# Reading a Three-Helix Binder Against an Rpb4/RPC9 Core Domain

## The target and its site

The target is an RNA polymerase Rpb4/RPC9 core domain-containing protein from the green alga Chloropicon, and the sequence used may be one domain of it. In RNA polymerase II, the Rpb4 subunit pairs with Rpb7 to form a stalk on the enzyme.

Target sequence: MANKEGVIDDINDIYESKDFENARMLFISDVEHILNENLNRRKEQEGTNYEFGPVVDKAFSYAKRFSTFNSTNDAQAFREELSNTAQYGFQEHEITLLGNLCPDNLDEAVHLIPSIKQHVAEGVEGAEKIDRAISEVQKHCRQ

The binder was a minibinder of 80 residues, folded as three helices.

Starting design: MSKEQVKKAAKLSVKTVIELAKFRPNLTEEDAKDLSFILAVAEVLTALIAKGKDDKEDLFKKAYEIAKKFLEKEIDEVYS

The two are predicted to dock like this:
């Protein structure tokens, strides 16, 4: 009980920390990659028959099922492209949601991430910026 | 993230998936629940990894339990 409460308190302290404010929400594909690397490391340490416990294995199966990028290289290229403020001006959480949800069109993207309208409409066709972003999403996302 | 930020993140994950379901008729209720969970787990996991915790299997278990605690209420209110 005390350890569980201490972990939650540690999480609270972390998120209110200035150092954590620069952390980015992970793509689902990042979760899959991290879990896969952890599994391989544990198999090297404990034997090839090592398996995750039921809870982590369930999260791993969800990450595999809902991952949107084929590789970490694709995910990184997507982040780098959409982080170009000269072209887009998206906030970090907007980029992450675009990559995790892979909207097919402007109407879907705006409904999923309403704040996008505010950040891409300045003096340029806002629809064009979102359409370019969607094209970039479709280029990298799993088909 | 504070307790309030975690609760907000859980609500955003569920709300986001509800909106997604309007555009994806093949997204089943079960898929929507599972997607909501993994989105929230990714967010909590970001915080735990940034803290530098070493045993990532334990971190994922904790992230899942935290997400379950806050998301079950929100999911039940929407899908029950």
């Amino acid at each position: 009980m005390a350890n569980k409460e201490g972990v939650i308190d540690d999480i609270n302290d972390i998120y209110e920390s200035k150092d954590f404010e620069n952390a980015r929400m992970l793509f689902i594909s990042d979760v899959e990659h991290i879990l896969n690397e952890n599994l391989n490391r544990r198999k090297e340490q404990e034997g090839t028959n090592y398996e995750f416990g039921p809870v982590v294995d369930k999260a791993f199966s969800y990450a595999k099922r809902f991952s949107t990028f084929n590789s970490t290289n694709d995910a990184q290229a997507f982040r780098e492209e959409l982080s170009n403020t000269a072209q887009y001006g998206f906030q970090e959480h907007e980029i992450t949601l675009l990559g995790n949800l892979c909207p097919d069109n402007l109407d879907e993207a705006v409904h999923l991430i309403p704040s996008i309208k505010q950040h891409v409409a300045e003096g340029v066709e806002g629809a064009e910026k979102i359409d370019r972003a969607i094209s970039e999403v479709q280029k990298h996302c799993r088909q | 993230m504070s307790k309030e930020q975690v609760k907000k993140a859980a609500k955003l994950s569920v709300k986001t998936v509800i909106e997604l379901a309007k555009f994806r008729p093949n997204l089943t209720e079960e898929d929507a629940k599972d997607l909501s969970f993994i989105l929230a787990v990714a967010e909590v996991l970001t915080a735990l990894i940034a803290k530098g915790k070493d045993d990532k299997e334990d971190l994922f278990k904790k992230a899942y339990e935290i997400a379950k605690k806050f998301l079950e209420k929100e999911i039940d209110e929407v899908y029950s």

No binding was measured here: the structures and the outcomes alike were calculated by a model, so they are predictions.

The site was mostly helical and largely greasy. Target residues Val7, Ile11 and Ile14 lay near its start, Ile28, Val31 and Leu35 further along, and Val55, Val56, Ala59 and Phe66 beyond them. A loop carrying Asp19, Phe20 and Leu26 bordered this surface. Charge was scattered around it: Arg42 and Arg65 were positive, Asp10 and Glu108 negative. The binder's second helix supplied much of the starting contact, and its first and third helices added more.

## The second helix beside the target's loop

The first mutant carried two replacements, A47W and K51N. The binder's Ala47 had packed against the target's Tyr15 and Phe20, and its Lys51 against Ile14. The mutant scored far below the working design, which stayed as it was. Neither new side chain could be placed dependably, so there were no contacts to read. A large tryptophan in place of a small alanine may have been too bulky, but the two replacements were not separated.

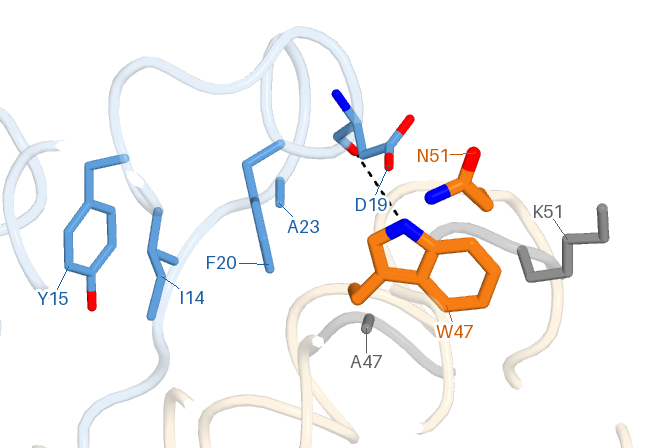
Close-up of A47W and K51N, with the old side chains in gray, the new ones in orange and the target's Ile14, Tyr15, Asp19, Phe20 and Ala23 in blue. Only one of the repeated predictions is pictured each time, with dashes for its possible hydrogen bonds; the text follows the consensus of the predictions, so the two can differ.

The next mutant had one replacement, T46S. The binder's Thr46 had packed on the target's Phe20 and Met25, and its side chain had hydrogen-bonded to the backbone of Leu26. Predicted affinity was essentially unchanged, and the replacement was not kept. Ser46 packed on Met25 and Leu26, without the hydrogen bond. Losing that bond and a methyl group made no visible difference, which suggests that neither had counted for much.

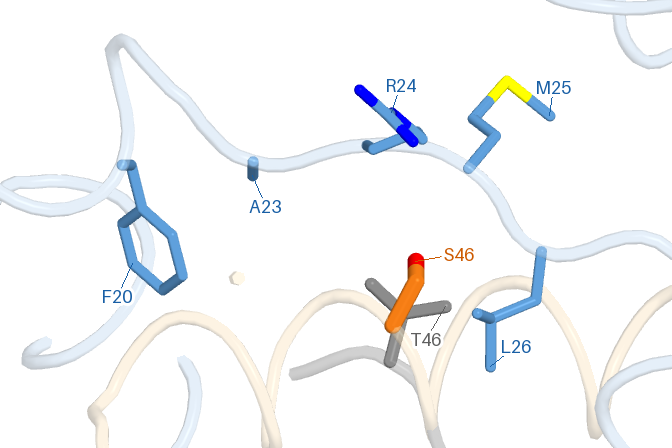
Close-up of T46S beside the target's Phe20, Ala23, Arg24, Met25 and Leu26.

In A42W, the residue replaced was an alanine that only grazed the target's Leu26 and Val31. The replacement was predicted to destabilize the complex relative to the working design, and it was dropped. Trp42 had no reliable position in the model. Since this was a single change, the loss belongs to it, and the likeliest cause is size.

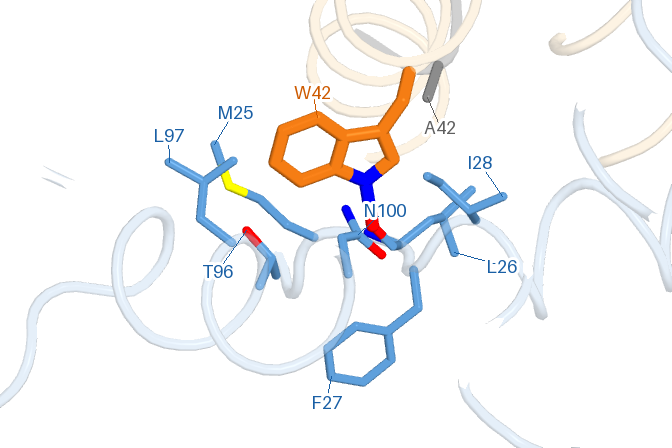
Close-up of A42W near the target's Met25, Leu26, Phe27, Ile28, Thr96, Leu97 and Asn100.

## Where the third helix joins the second

T46S then appeared again, this time with F60M. The binder's Phe60, on the third helix, had packed on the target's Val31, Leu35 and Val56. This pair scored above the working design, and both replacements were carried forward. Ser46 now packed on Leu26 alone, while Met60 packed on Leu35, Val56 and Ala59. Because T46S had been neutral by itself, the gain points to F60M or to the pairing. Methionine's flexible, nonpolar chain may have suited this greasy patch, though F60M was never tried alone.

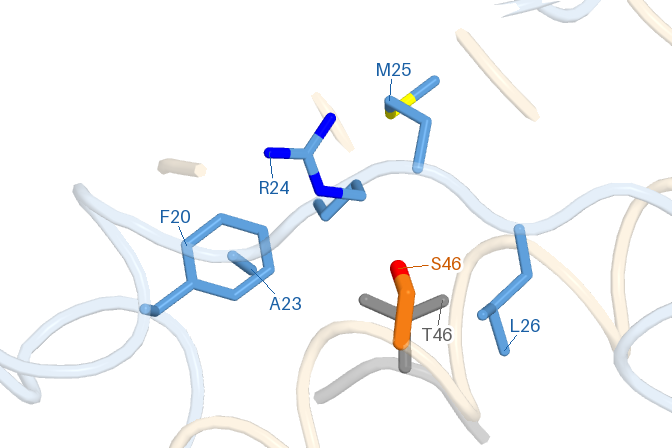
Close-up of T46S with the target's Phe20, Ala23, Arg24, Met25 and Leu26.

F37Y altered a second-helix phenylalanine that packed on the target's Tyr62. The mutant came out level with the working design, which kept Phe37. Tyr37 still packed on Tyr62, while the binder's Met1 and Ala47 lost their packing on Tyr15. The rings are similar in size, and the added hydroxyl gained no hydrogen bond to the target, which may be why little changed.

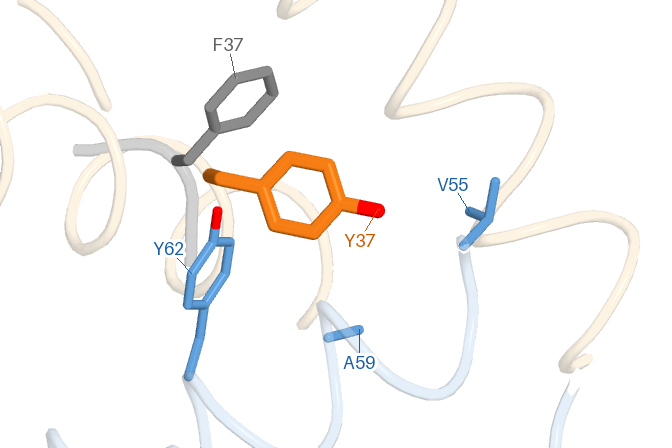
Close-up of F37Y at the target's Val55, Ala59 and Tyr62.

## The first helix and its neighbors

F23Y lay near the end of the first helix, where the binder's Phe23 had packed on the target's Asp107, Glu108 and His111. Predicted affinity was neither higher nor lower in any meaningful way, and Phe23 stayed. Tyr23 formed hydrogen bonds with Asp107 and His111 and packed on Glu108. The polar hydroxyl suited these polar neighbors, but the cost of stripping water from it may have canceled the benefit.

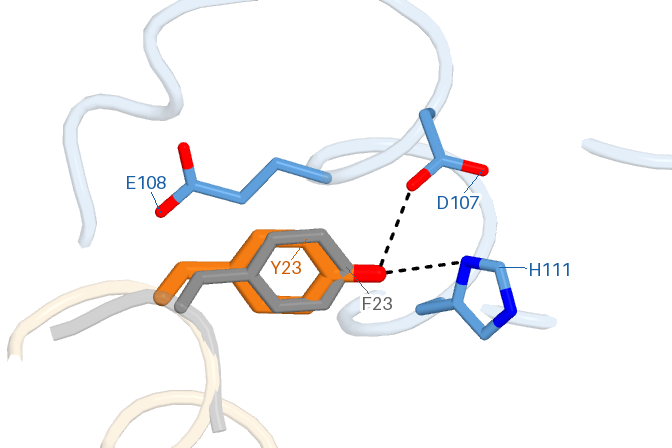
Close-up of F23Y with the target's Asp107, Glu108 and His111.

Another mutant combined L39F with M60W. The binder's Leu39 had packed on the target's Ile28 and Asn100, and Met60 on Leu35, Val56 and Ala59. Together the replacements were computed to be strongly unfavorable, and the working design was retained. The model settled on no trustworthy placement for either ring. Both new side chains were larger, so crowding is a fair guess, but the blame cannot be divided.

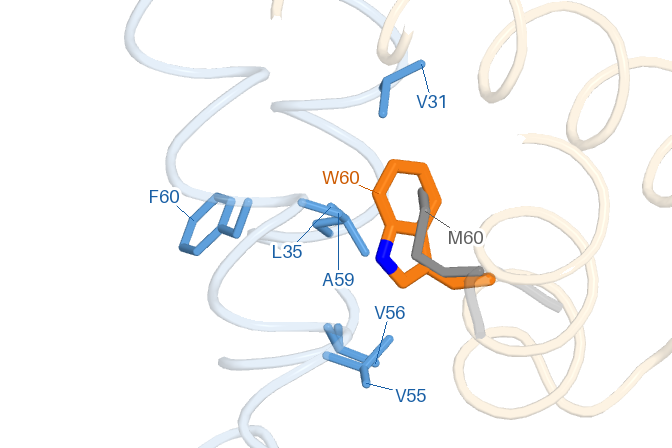
Close-up of M60W among the target's Val31, Leu35, Val55, Val56, Ala59 and Phe60.

Three replacements came next: T16V, L35Q and A47K. The binder's Thr16 had only brushed the target's Leu101 and Leu112, Leu35 had packed on Phe66, and Ala47 on Tyr15 and Phe20. The mutant matched the working design closely, and none of the three was kept. Val16 packed on Leu101, while Gln35 and Lys47 held the contacts of the residues they replaced. Nearby, the binder's Lys3, Glu19 and Leu39 gained packing on Asn12, His111 and Leu101, and Asp34 lost its packing on Arg65. The largely preserved contacts fit the flat result, although opposing effects could be hidden within it.

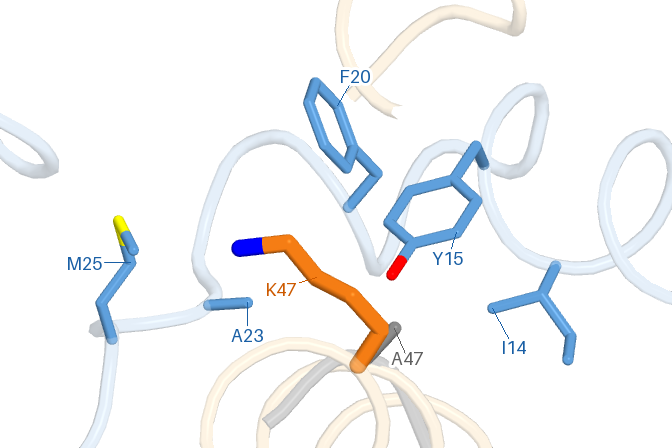
Close-up of A47K near the target's Ile14, Tyr15, Phe20, Ala23 and Met25.

## Along the third helix

I66V trimmed a residue that had packed on the target's Val7 and Ile11. The change was predicted to be neutral, and Ile66 remained. Val66 held no lasting contact with the target. Elsewhere, the binder's Glu65 gained packing on Val55, while Ala47 and Lys51 lost theirs on Tyr15 and Ile14. Valine is shorter, so the lost contact is unsurprising, and it seems to have been worth little.

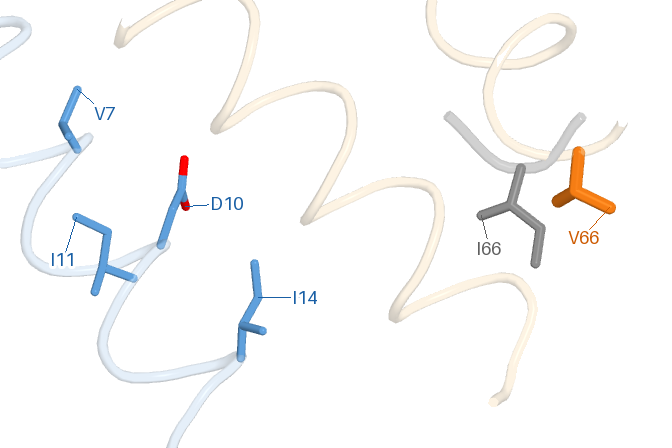
Close-up of I66V with the target's Val7, Asp10, Ile11 and Ile14.

M60L was paired with F70N. Met60 still packed on the target's Leu35, Val56 and Ala59, and the binder's Phe70 packed on Ile11. The result was a near tie with the working design, which kept both original residues. Leu60 packed only on Leu35, and Asn70 made no stable contact. The binder's Leu48 and Ile66 also lost packing, on Ile14 and Ile11. These contacts alone would suggest a loss, and they do not explain why none appeared.

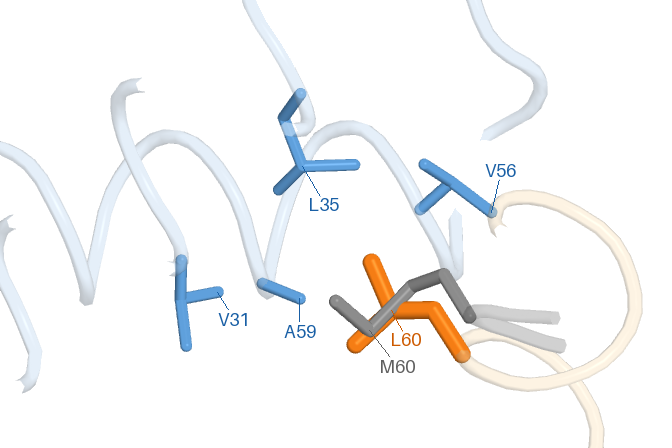
Close-up of M60L near the target's Val31, Leu35, Val56 and Ala59.

Y64F removed a single hydroxyl from a tyrosine that had packed on the target's Val55 and Lys58. It was predicted to stabilize the complex by a large margin, and Phe64 joined the working design. The new ring packed on Val55, Val56 and Ala59. The binder's Phe37, Ile38 and Val41 also gained packing on Ala59, while Lys56 lost its contact with Ile34 and Met60 its contact with Ala59. A fully nonpolar ring probably suits this greasy surface better than one with a hydroxyl.

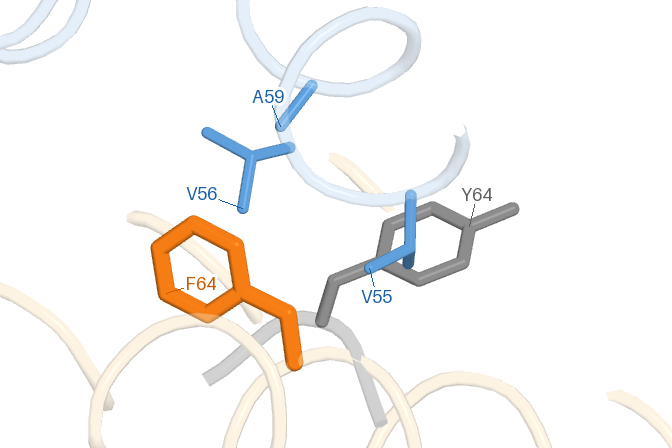
Close-up of Y64F, with the old binder laid onto the new pose, beside the target's Val55, Val56 and Ala59.

## Both ends of the binder

T16Y and F37W were made together. The binder's Thr16 now packed on the target's Leu101, and Phe37 on Lys58, Ala59 and Tyr62. The mutant scored below the working design, and both replacements were set aside. Tyr16 reached Val7, Ile11, Leu97 and Leu101, but Trp37 kept only Tyr62. The binder's Ser2 gained hydrogen bonds to Asp19 through both backbone and side chain, and Leu12 packed on Val7. Val41, Leu45 and Ile49 lost packing on Ala59, Ile34 and Leu26. The bulk of tryptophan may have disturbed the second helix, though neither replacement was isolated.

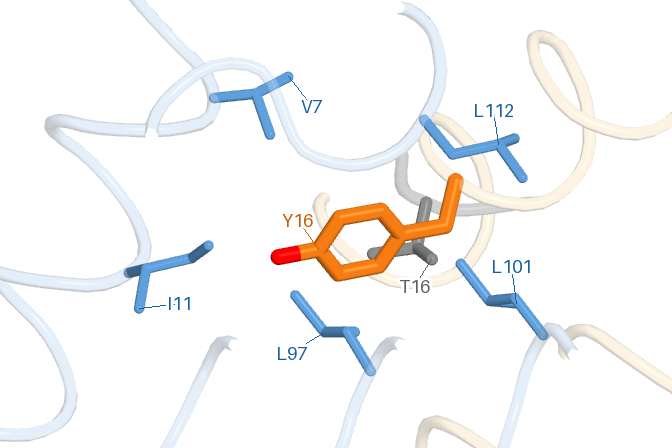
Close-up of T16Y among the target's Val7, Ile11, Leu97, Leu101 and Leu112.

I49V, K53E and E57D formed the next set. The binder's Ile49 had packed on the target's Leu26, and Lys53 had touched nothing steadily. Glu57 had bridged to Arg42, hydrogen-bonded to Tyr50 and packed on Phe52. Predicted affinity was higher than for the working design, and all three were adopted. Val49 merely skimmed Ile34, and Glu53 stayed free of the target. Asp57 kept the salt bridge and the hydrogen bond, and packed on Arg42. Ser2 again hydrogen-bonded to Asp19 both ways, and Gln5 packed on Ser17, while Ser46 lost a hydrogen bond to the backbone of Arg24. Aspartate keeps the negative charge that suits Arg42, but the gain cannot be assigned to any one replacement.

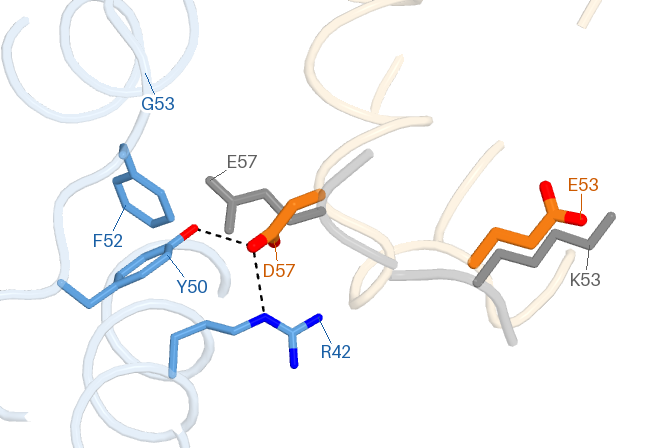
Close-up of E57D and K53E near the target's Arg42, Tyr50, Phe52 and Gly53.

## The acidic positions and the second helix

E19L was joined by V41Y. The binder's Glu19 had lightly touched the target's His111 and Leu112, and Val41 had packed on Ala59. The mutant fell far below the working design, which was left alone. Leu19 packed on Leu112 and Tyr41 on Val31 and Ala59, but the whole binder shifted. The hydrogen bonds from Ser2 to Asp19 and the packing of Gln5 on Ser17 disappeared. In exchange, Val6 packed on Tyr15, Ser46 hydrogen-bonded to the backbone of Arg24, and Asp57 hydrogen-bonded to Asn38. A bulky tyrosine beside Ala59 could have forced the shift, but E19L may share the blame.

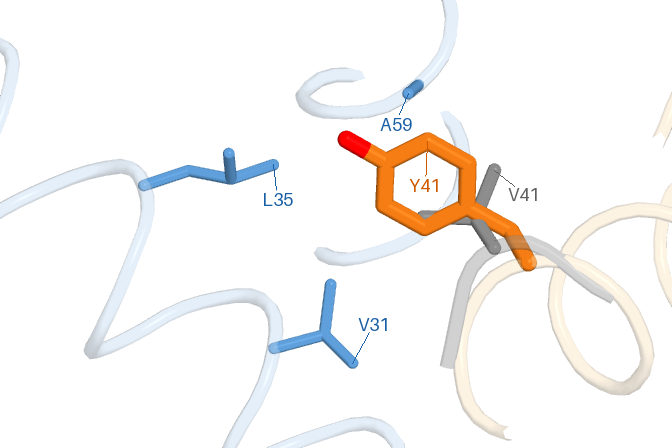
Close-up of V41Y with the target's Val31, Leu35 and Ala59.

E19P came with D34N. Glu19 was as before, and the binder's Asp34 had bridged to the target's Arg65, hydrogen-bonded to Tyr62 and packed on Tyr62, Arg65 and Phe66. The pair was predicted to destabilize the complex severely, and neither was kept. Pro19 packed on Leu112, and Asn34 held on to Tyr62 but lost Arg65 and Phe66. The Ser2 and Gln5 contacts vanished again, while Glu43 gained packing on Met25, and Ser46 and Asp57 gained hydrogen bonds to the Arg24 backbone and to Asn38. Neutral asparagine cannot bridge to arginine, and proline tends to disrupt helices; either could be responsible.

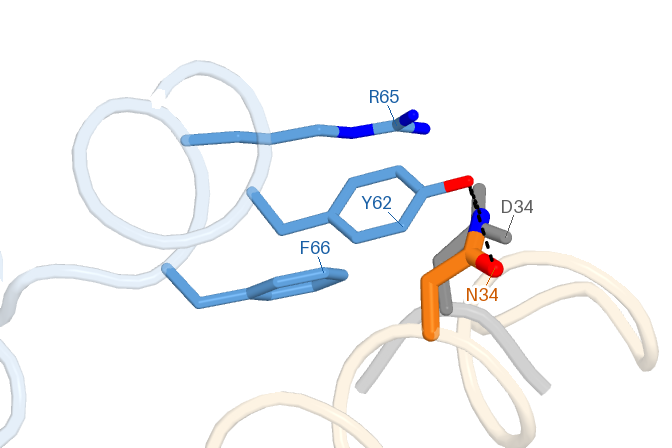
Close-up of D34N facing the target's Tyr62, Arg65 and Phe66.

E43I and L59E were tested as a pair. The binder's Glu43 had packed on the target's Tyr15, and Leu59 had made no steady contact. The mutant was computed to be favorable against the working design, and both replacements were taken up. Ile43 packed on Tyr15 and Phe20, while Glu59 remained clear of the target. Gln5 gained a hydrogen bond to Ser17, Leu12 packed on Asp10, and Ser46 packed on Tyr15. Nonpolar isoleucine probably suits two aromatic rings better than a charged residue does, though L59E may have contributed.

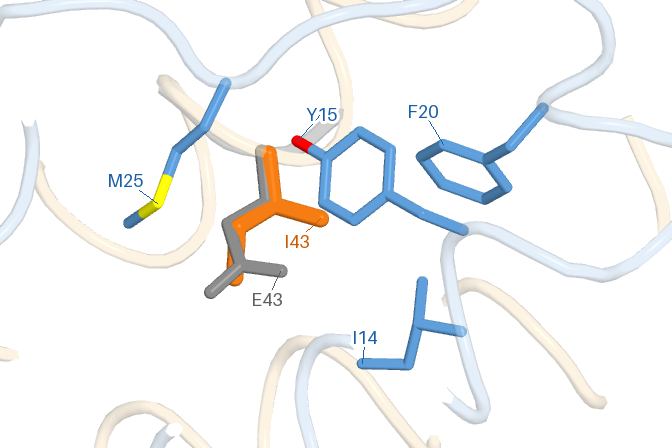
Close-up of E43I beside the target's Ile14, Tyr15, Phe20 and Met25.

## The greasy center and a charged edge

L20Y, I38F and A47L enlarged three side chains at once. The binder's Leu20 had packed on the target's Leu112, Ile38 on Ile28, Ala59, Tyr62, Ala63 and Phe66, and Ala47 on Phe20. Predicted affinity was much lower than for the working design, which kept all three original residues. Tyr20 added Leu101, Phe38 exchanged Phe66 for Val31, and Leu47 added Ala23. Ser46 gained a hydrogen bond to the Arg24 backbone, but Met1 lost its packing on Asp19 and Phe20, and Ser2 its backbone hydrogen bond to Asp19. Contact by contact, little accounts for so large a drop; crowding is possible.

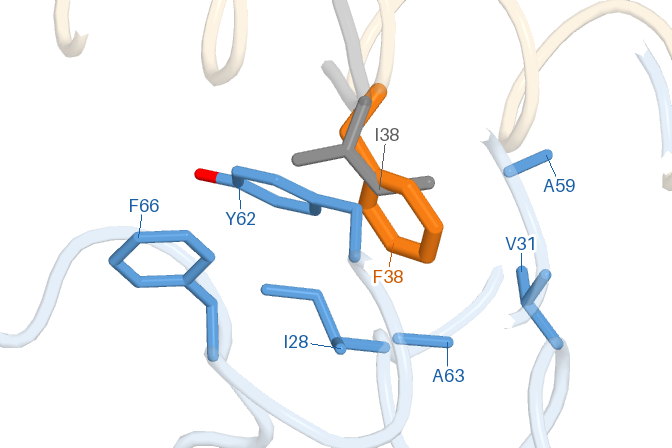
Close-up of I38F among the target's Ile28, Val31, Ala59, Tyr62, Ala63 and Phe66.

K15L replaced a first-helix lysine that had formed a salt bridge with the target's Asp10. The mutant was on a par with the working design, and Lys15 stayed. Leu15 barely reached Val7, Gln5 lost its hydrogen bond to Ser17, and Leu12 lost its packing on Ile14. The salt bridge may have added little beyond the cost of drawing its charges out of water.

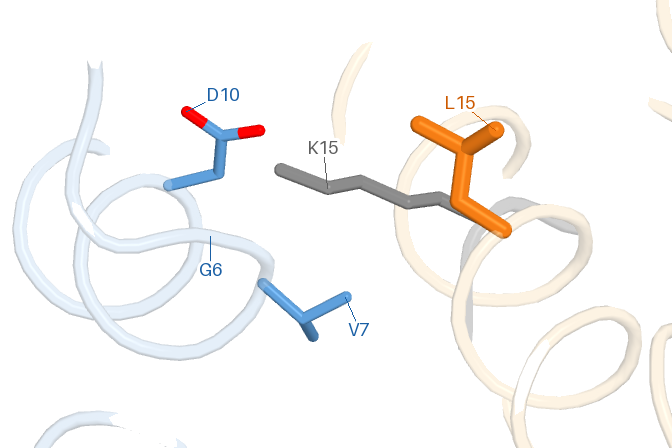
Close-up of K15L near the target's Gly6, Val7 and Asp10.

The best design was therefore the one that had taken up E43I and L59E. It also carried T46S, F60M, Y64F, I49V, K53E and E57D, and it scored far above the starting design, with a confidently modelled interface.

Final design: MSKEQVKKAAKLSVKTVIELAKFRPNLTEEDAKDLSFILAVAIVLSALVAKGEDDKDDEMKKAFEIAKKFLEKEIDEVYS

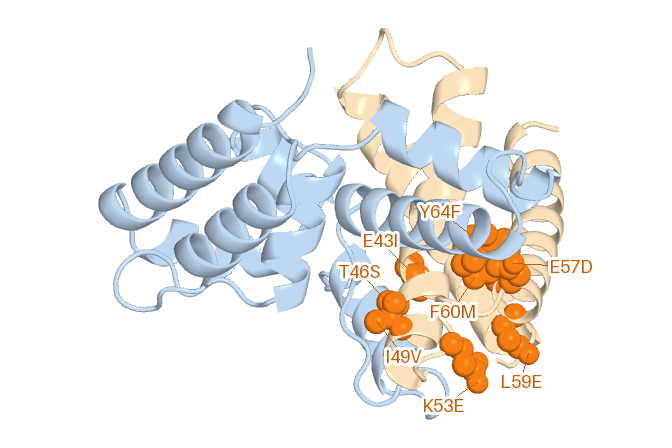
The whole final complex, with the target in pale blue, the binder in pale orange and the side chains that differ from the start as orange spheres.

## What this target wants from a binder

The predictions favor a greasy core with charges at chosen places. The clearest lesson is at position 64, where phenylalanine alone brought a large predicted gain against the target's Val55, Val56 and Ala59. Nearby, position 60 favors a flexible nonpolar residue: methionine came in with a gain and leucine with no change, while tryptophan was in a mutant that fell sharply, though none was tested alone. Isoleucine at 43 looks suited to Tyr15 and Phe20, with the same caution.

Charge seems best matched to the target's arginines. Aspartate at 57 faces Arg42, and aspartate at 34 faces Arg65; losing the latter coincided with a steep predicted drop, but E19P was present too. Not every polar contact mattered: Lys15 could become leucine, and Thr46 serine, at no predicted cost. Phe23 and Phe37 each tolerated tyrosine, and Ile66 tolerated valine.

The main thing to avoid is added bulk along the second helix. Tryptophan at 42 was unfavorable by itself, and larger residues at 37, 38, 39, 41 and 47 all appeared in mutants that lost ground, always in company. Lysine at 47 was tolerated within a neutral set, so shape and flexibility may matter as well as size. Position 19 is best left as glutamate for now, since leucine and proline both appeared in mutants with large predicted losses.